Swapping residues in a nanobody against a PilZ domain-containing protein

The target is a PilZ domain-containing protein from Planctomycetota.

Target sequence: MTTHDETVHGTGFISSTLSISGGSPLDGSATLFQLDGERFGEMHSLVELAISDQALEGRTAAPLSAGAAVSLGFEAPGTPARHGEVVKCDPCGEGWRIGIRLADAA

Starting nanobody, numbered sequentially: QVQLVESGGGLVQAGGSLRLSCAASGITFSDHFPAWYRQDPGKQRALVARIKSGAPPGYDDSVKGRFTISRDNAKNTVHLQMNSLKPEDTAVYYCNAFDADIFEQYWGQGTQVTVSS

This is the structural model for those sequences.
């Protein structure tokens, strides 16, 4: 019996990011293009990447809004562009640790 | 093969107007996020205006109220209406499109705008 378990964290937000903490390191940087909202068209560099089938984590100099839709391009060879949604944005040193739920590849 | 071709640049007196046009082939502007950029000598290209998804266009503060970006999907063109031109608007203007599915930018060759005092 699968039920809603969103109460475990008290935010009302249902987490669907099963693999954010389980990613493998990915060489190089990524560039993020914001696809919605007032910040549409902003580009941000992400470094210190960890990636899985469903999630990307990285660091950026500027904060991103949770819920932002994004397109991602990667320096690493053989890593095709992905779409995603920002699900985590936490202060980390002088920058921000960003978690992104990745959409399925087209 | 993607091609963006700008037109409509030229020499104009301060206070005048110009209308820049950009025609696309190989992509469809309705599926991409067209923009206009400018480049001053020795500087990086800077965003002037961008068509957004689901929101009004964005403009650099220096051109708000004077410039208007628009798109004609039937003709696969984008335009920049430049009114109340100032000498500071002198630059090469570039048409830009972004393909979010493959994370690619496309650029035109640029068109010179020169505003004399």
């Amino acid at each position: 019996m699968t039920t809603h378990d969103e109460t475990v964290h008290g935010t009302g937000f249902i987490s669907s990011t099963l693999s954010i903490s389980g990613g493998s390191p990915l060489d190089g940087s990524a560039t993020l293009f914001q696809l919605d909202g007032e910040r549409f068209g902003e580009m941000h560099s992400l470094v210190e990447l960890a990636i899985s089938d469903q999630a990307l984590e990285g660091r950026t100099a500027a904060p991103l809004s949770a819920g932002a839709a994004v397109s991602l391009g990667f320096e690493a060879p053989g890593t095709p562009a992905r779409h995603g949604e920002v699900v985590k944005c936490d202060p980390c040193g002088e920058g921000w640790r960003i978690g992104i739920r990745l959409a399925d590849a087209a | 093969q993607v091609q963006l071709v700008e037109s409509g640049g030229g020499l104009v007196q301060a206070g005048g107007s110009l209308r820049l046009s950009c025609a696309a082939s190989g992509i469809t502007f309705s599926d991409h996020f067209p923009a206009w950029y400018r480049q001053d000598p020795g500087k990086q290209r800077a965003l002037v205006a961008r068509i957004k998804s689901g929101a009004p266009p964005g403009y650099d503060d220096s051109v708000k109220g004077r410039f208007t970006i628009s798109r004609d999907n039937a003709k696969n063109t984008v335009h920049l209406q430049m009114n109340s031109l100032k000498p500071e608007d002198t630059a090469v203007y570039y048409c830009n499109a972004f393909d979010a599915d493959i994370f690619e930018q496309y650029w035109g060759q640029g068109t010179q705008v020169t505003v004399s005092s």

All structures and effects of sequence changes described here were computed, not measured.

The first variant was F33W/F98L. The nanobody's F33, in CDR1, lay against target L35 and F40, and its F98, in CDR3, against target F33, M43 and S71. The pair was predicted to impair binding severely, leaving no reliable pose. Either the bulkier tryptophan or the loss of F98's flat ring may have spoiled the hydrophobic fit.

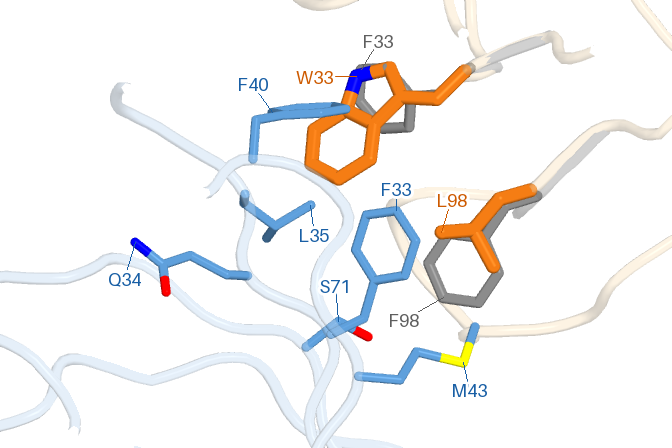
F33W/F98L overlaid on the earlier pose near target F33, L35, F40 and M43, with old side chains gray, new ones orange and target residues blue. Dashes in these pictures mark polar contacts in a single prediction; the text counts only contacts that most of the models share.

F33N/I51L/A100I changed the same CDR1 ring, a CDR2 residue grazing target F40, and a CDR3 alanine whose backbone hydrogen-bonded to target S71 and H83. It came out far behind in the prediction, with uncertain placement. Polar asparagine may suit the greasy patch poorly, and branched isoleucine could crowd the hydrogen bonds.

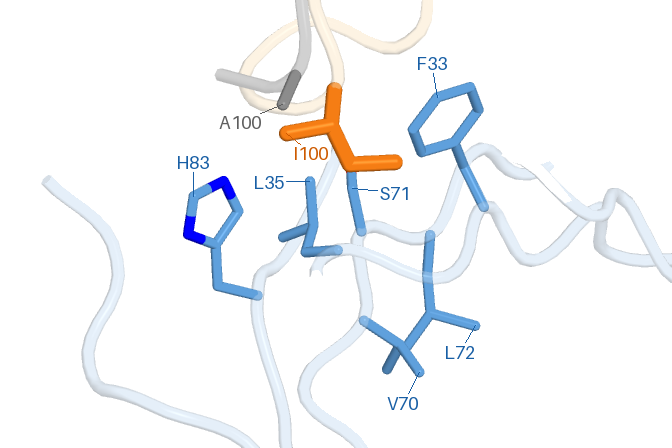
A100I overlaid on the earlier pose near target S71 and H83.

A55I/G58M enlarged two CDR2 residues that had no stable contact with the target. It was predicted to boost binding greatly and became the running best. I55 reached target F40, M58 met target R39 and F40, and the nanobody's K52 gained a hydrogen bond to the backbone of target L35. Together, the longer hydrophobic side chains probably buried more of the target's F40 ring.

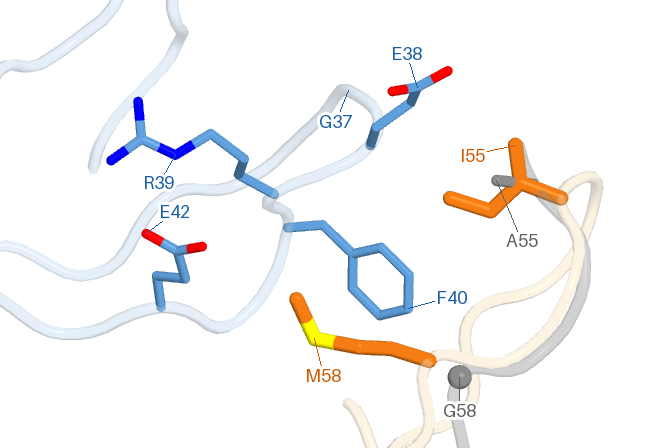
A55I/G58M beside target R39 and F40.

In R50V/F98Q/Q105M, the original R50 touched target F33, F40 and G41, F98 sat on the hydrophobic patch, and Q105 touched target M43. The predicted effect was strongly negative, and no dependable complex emerged. Polar glutamine in place of F98 is one plausible cause among the three.

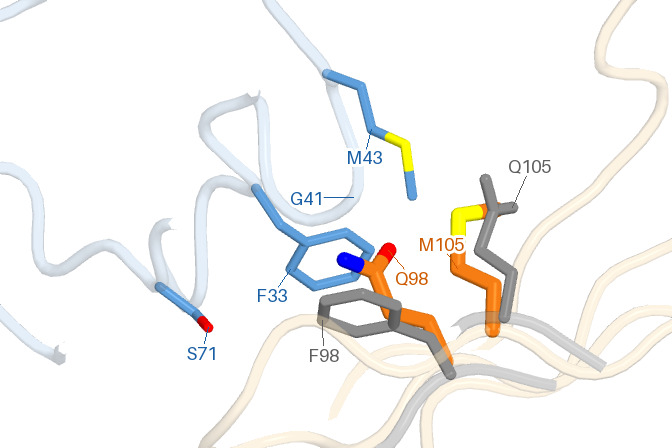
F98Q/Q105M overlaid on the earlier pose near target F33 and M43.

P34V/I55A/M58G removed the two new side chains at target F40 and replaced a CDR1 proline that made no lasting contact. Predicted binding was essentially unchanged, so the running best stayed. A55 and G58 only brushed F40, while the nanobody's R50 hydrogen-bonded to the backbone of target E38 and F40. This variant was simply the starting sequence plus P34V, so valine apparently made up the difference. It made no stable contact itself and may have acted through the shape of CDR1.

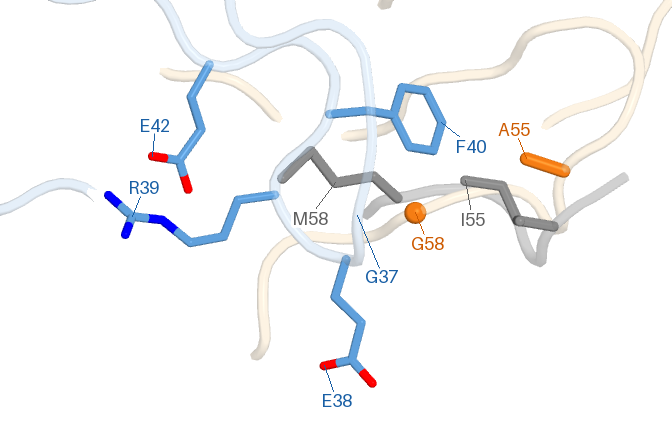
I55A/M58G beside target R39 and F40.

I55S/M58G/I102V also trimmed the pair at target F40, along with a CDR3 residue that skimmed target A81. This variant fell behind in the prediction. V102 still skimmed A81, but S55 and G58 lost hold of the target, and K52's hydrogen bond moved from target L35 to G37. With proline still at nanobody position 34, the lost packing seems to have gone uncompensated.

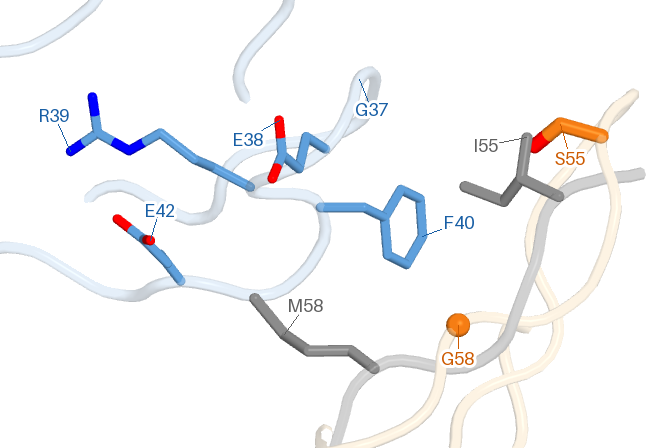
I55S/M58G beside target R39 and F40.

F98I/F103S/Q105R altered three CDR3 contacts, including F103, which spread across target T31, L32, F33, S71, L72 and G73. It was predicted to diminish binding sharply and could not be placed reliably. Removing both rings probably left much of the target's strand surface uncovered.

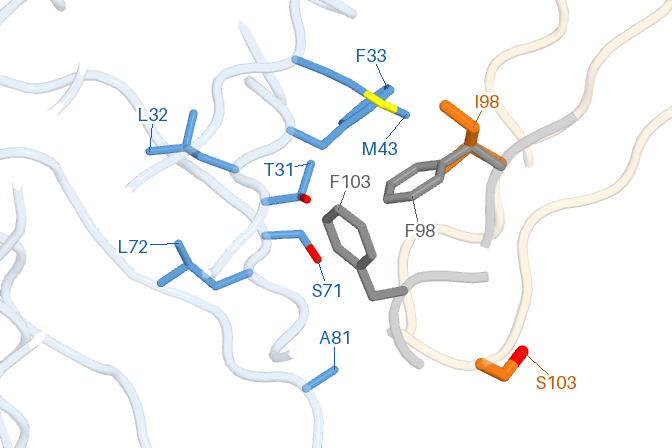
F98I/F103S overlaid on the earlier pose near target T31, F33 and S71.

F33M/R50Y/F103M replaced the CDR1 ring, now against target F33 and L35, the arginine by target F40, and the ring covering the strands. The prediction put it far behind, without a settled pose. Flexible methionines may substitute poorly for flat rings, although the tyrosine could also have been responsible.

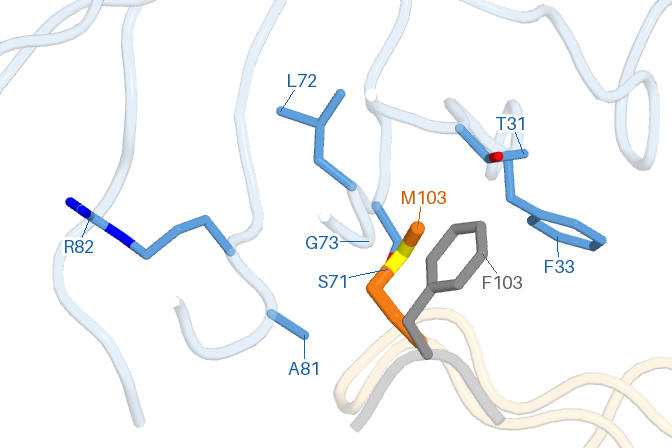
F103M overlaid on the earlier pose near target T31, F33 and G73.

F33L/F103W shrank the ring by target L35 and enlarged the one on the strands. Its predicted effect was negative. W103 reached target M43 and A81 and hydrogen-bonded to target S71 and the backbone of L72. However, L33 traded target L35 for F40, and the nanobody's F98 and Q105 both lost target M43. One residue's gains may have come at its neighbours' expense.

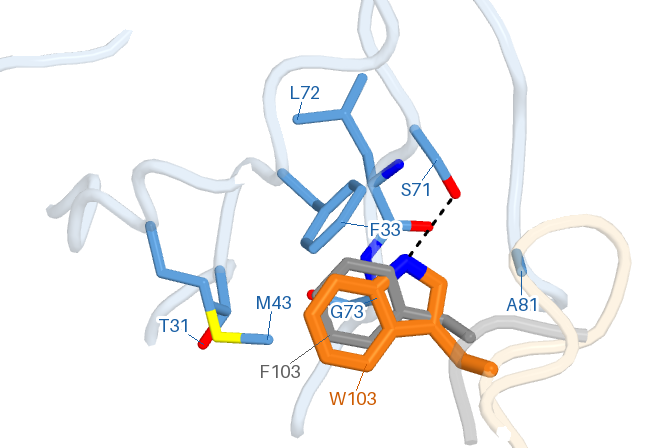
F103W among target F33, M43, S71, L72 and A81.

R50K/K52R/Q105E exchanged the two basic residues by target F40, of which K52 also bonded to the backbone of target L35, and put an acid beside target M43. It was predicted to impair binding greatly, and the pose was unclear. A charge next to hydrophobic methionine could be costly, but no swap was isolated.

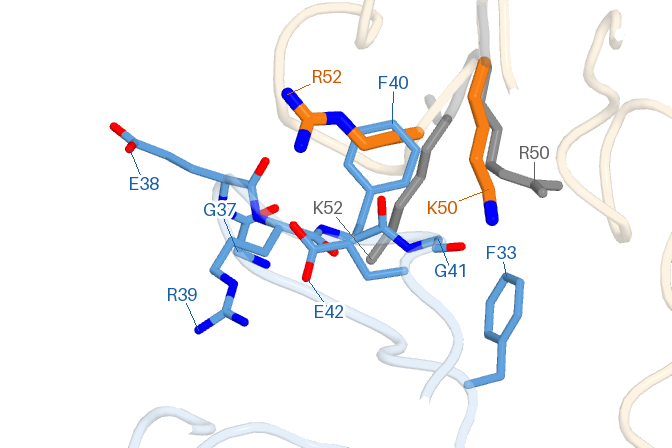
R50K/K52R overlaid on the earlier pose near target E38 and F40.

F98L/D101L changed the ring on target F33, M43 and S71 and an aspartate at the fringe of target A81 and H83. It finished far behind in the prediction, with no trustworthy placement. F98L had now appeared in two such variants, suggesting that leucine could not replace the ring, though it was never tried alone.

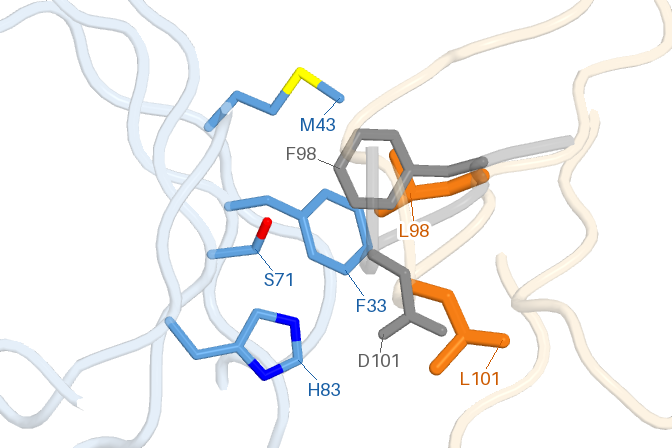
F98L/D101L overlaid on the earlier pose near target F33, M43 and H83.

F33L/I51L involved the CDR1 ring on target F33 and L35 and the isoleucine just reaching target F40. The swaps were predicted to diminish binding. L51 kept its marginal contact, while L33 again left target L35 for F40. That recurring shift hints that phenylalanine fitted this spot better.

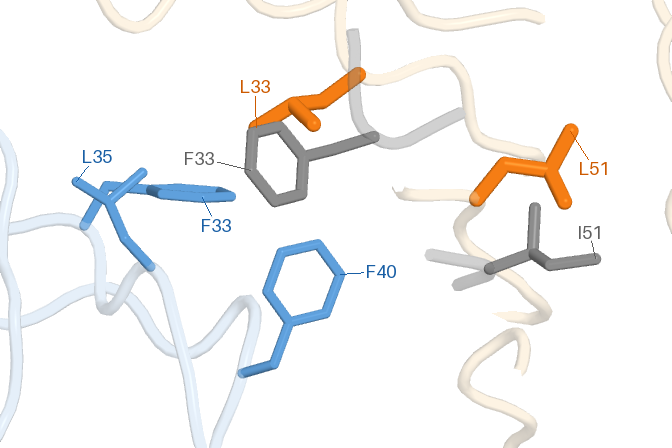
F33L/I51L beside target F33, L35 and F40.

R50Y/F98E/F103Y replaced the arginine by target F40 and both CDR3 rings on the strands. The predicted effect was heavily negative, with no convincing complex. Burying glutamate against target F33 and M43 would be expensive, which may have masked whatever the tyrosines did.

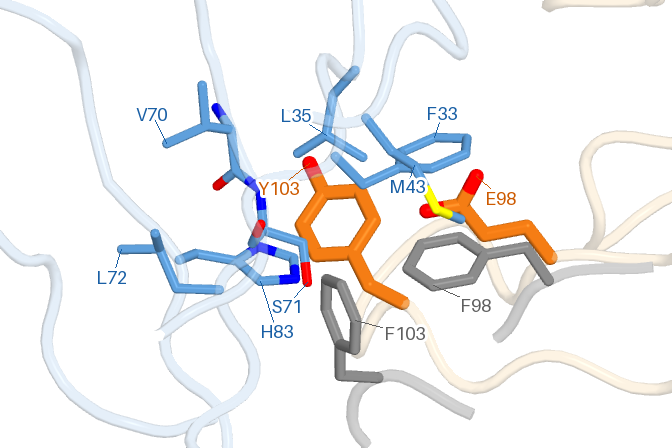
F98E/F103Y overlaid on the earlier pose near target F33, M43 and S71.

F33Y/K52L/A100Y changed two residues contacting target L35 and the alanine bonded to target S71 and H83. Predicted binding was greatly impaired and the placement doubtful. Leucine cannot make lysine's side-chain hydrogen bond, and tyrosine may be too large where the CDR3 backbone approaches the target.

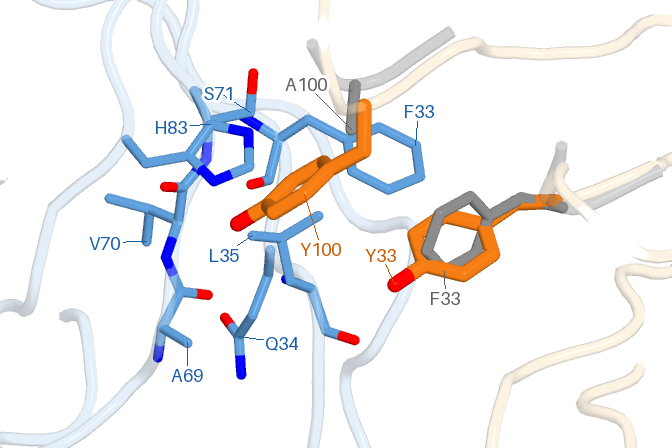
F33Y/A100Y overlaid on the earlier pose near target L35, S71 and H83.

K52R/I102T modified the lysine at target L35 and F40 and the isoleucine skimming target A81. It came out behind in the prediction. Both new residues kept the old contacts, but the nanobody's M58 slipped from target F40 to G41, and its F103 lost target L32. These small shifts offer no clear explanation.

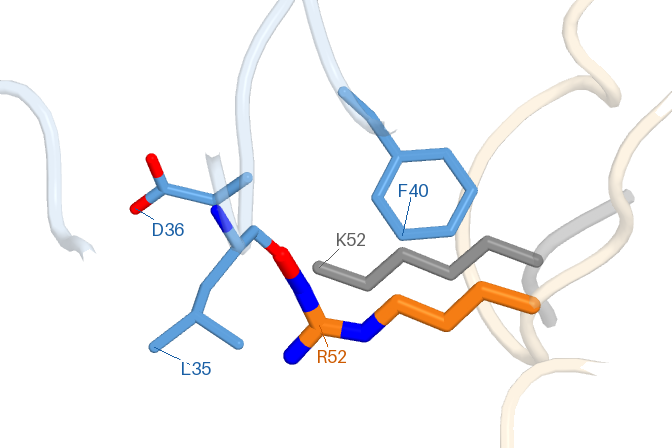
K52R beside target L35, D36 and F40.

I55G/M58G/Q105F stripped the two side chains at target F40 and replaced the glutamine on target M43. It was predicted to diminish binding markedly. F105 touched target F33 and M43, but neither glycine held the target, and K52 lost its bond to target L35. The new ring either failed to repay those losses or added a cost of its own.

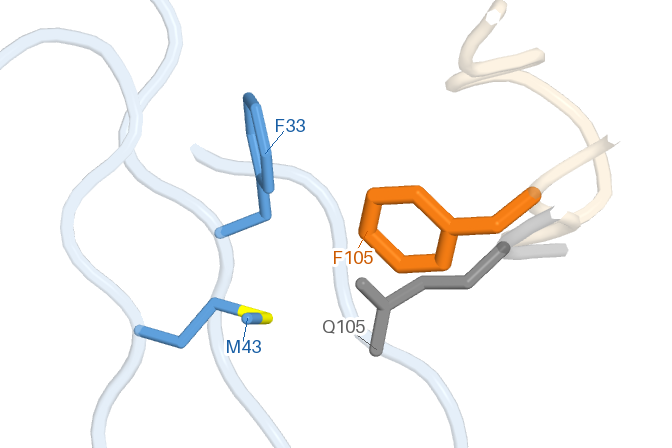
Q105F beside target F33 and M43.

P34V/R50Q/D99N combined swaps at two positions lacking stable contacts with one at the arginine on target F33, F40 and G41. It was predicted to improve binding and became the running best. V34 and N99 made no lasting contacts, and of the arginine's partners Q50 kept only F40. The nanobody's F33 and framework L47 also settled against target F40, and its F98 reached target L35, while K52 lost its contacts. A shorter, neutral residue at position 50 may have let the hydrophobic groups close in, but the earlier result with P34V makes valine a likely contributor too.

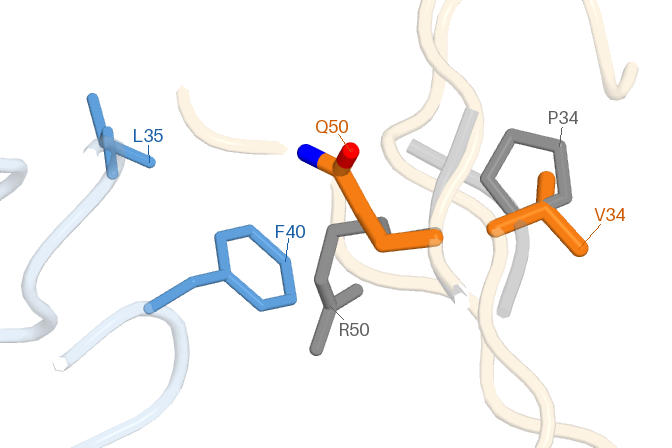
P34V/R50Q beside target L35 and F40, with the old nanobody overlaid on the new pose.

Q50L/F98W/D101N changed the glutamine on target F40, the ring now on target F33, L35 and S71, and the aspartate now hydrogen-bonded to target H83. It landed far behind in the prediction, lacking a credible pose. Tryptophan may have overfilled the site, or asparagine weakened the bond to histidine.

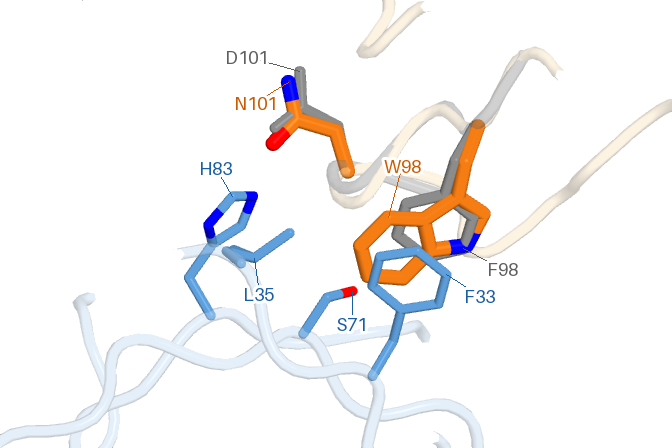
F98W/D101N overlaid on the earlier pose near target F33, L35, S71 and H83.

The overall best design carried P34V/R50Q/A55I/G58M/D99N. It had a confidently modelled interface and was predicted to bind far better than the starting nanobody.

Final sequence: QVQLVESGGGLVQAGGSLRLSCAASGITFSDHFVAWYRQDPGKQRALVAQIKSGIPPMYDDSVKGRFTISRDNAKNTVHLQMNSLKPEDTAVYYCNAFNADIFEQYWGQGTQVTVSS

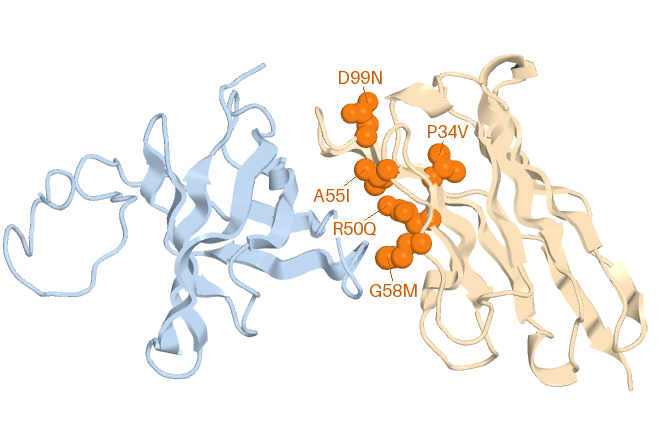
The final complex, with the target pale blue, the nanobody pale orange and side chains that differ from the start as orange spheres.

For this target, the predictions favor phenylalanine at nanobody positions 33, 98 and 103, covering the hydrophobic surface around target F33, L35, F40 and M43 and the strand from S71 to G73. Every variant that changed one of these rings fell behind, and all that changed F98 lost a reliable pose, although other swaps always came with them. Along CDR3, the favored design has a small A100, whose backbone bonds to target S71 and H83, and D101 as a further partner for H83.

Around target F40, the predictions favor hydrophobic cover from nanobody L47 and M58, with the latter introduced alongside I55. They also favor valine at nanobody position 34 and accept neutral glutamine at 50. They argue against polar or charged replacements for the rings, bulk at position 100, and trimming positions 55 and 58 while proline remains at 34. Extra contacts from a larger ring at 103 or 105 were not enough to bring a variant out ahead.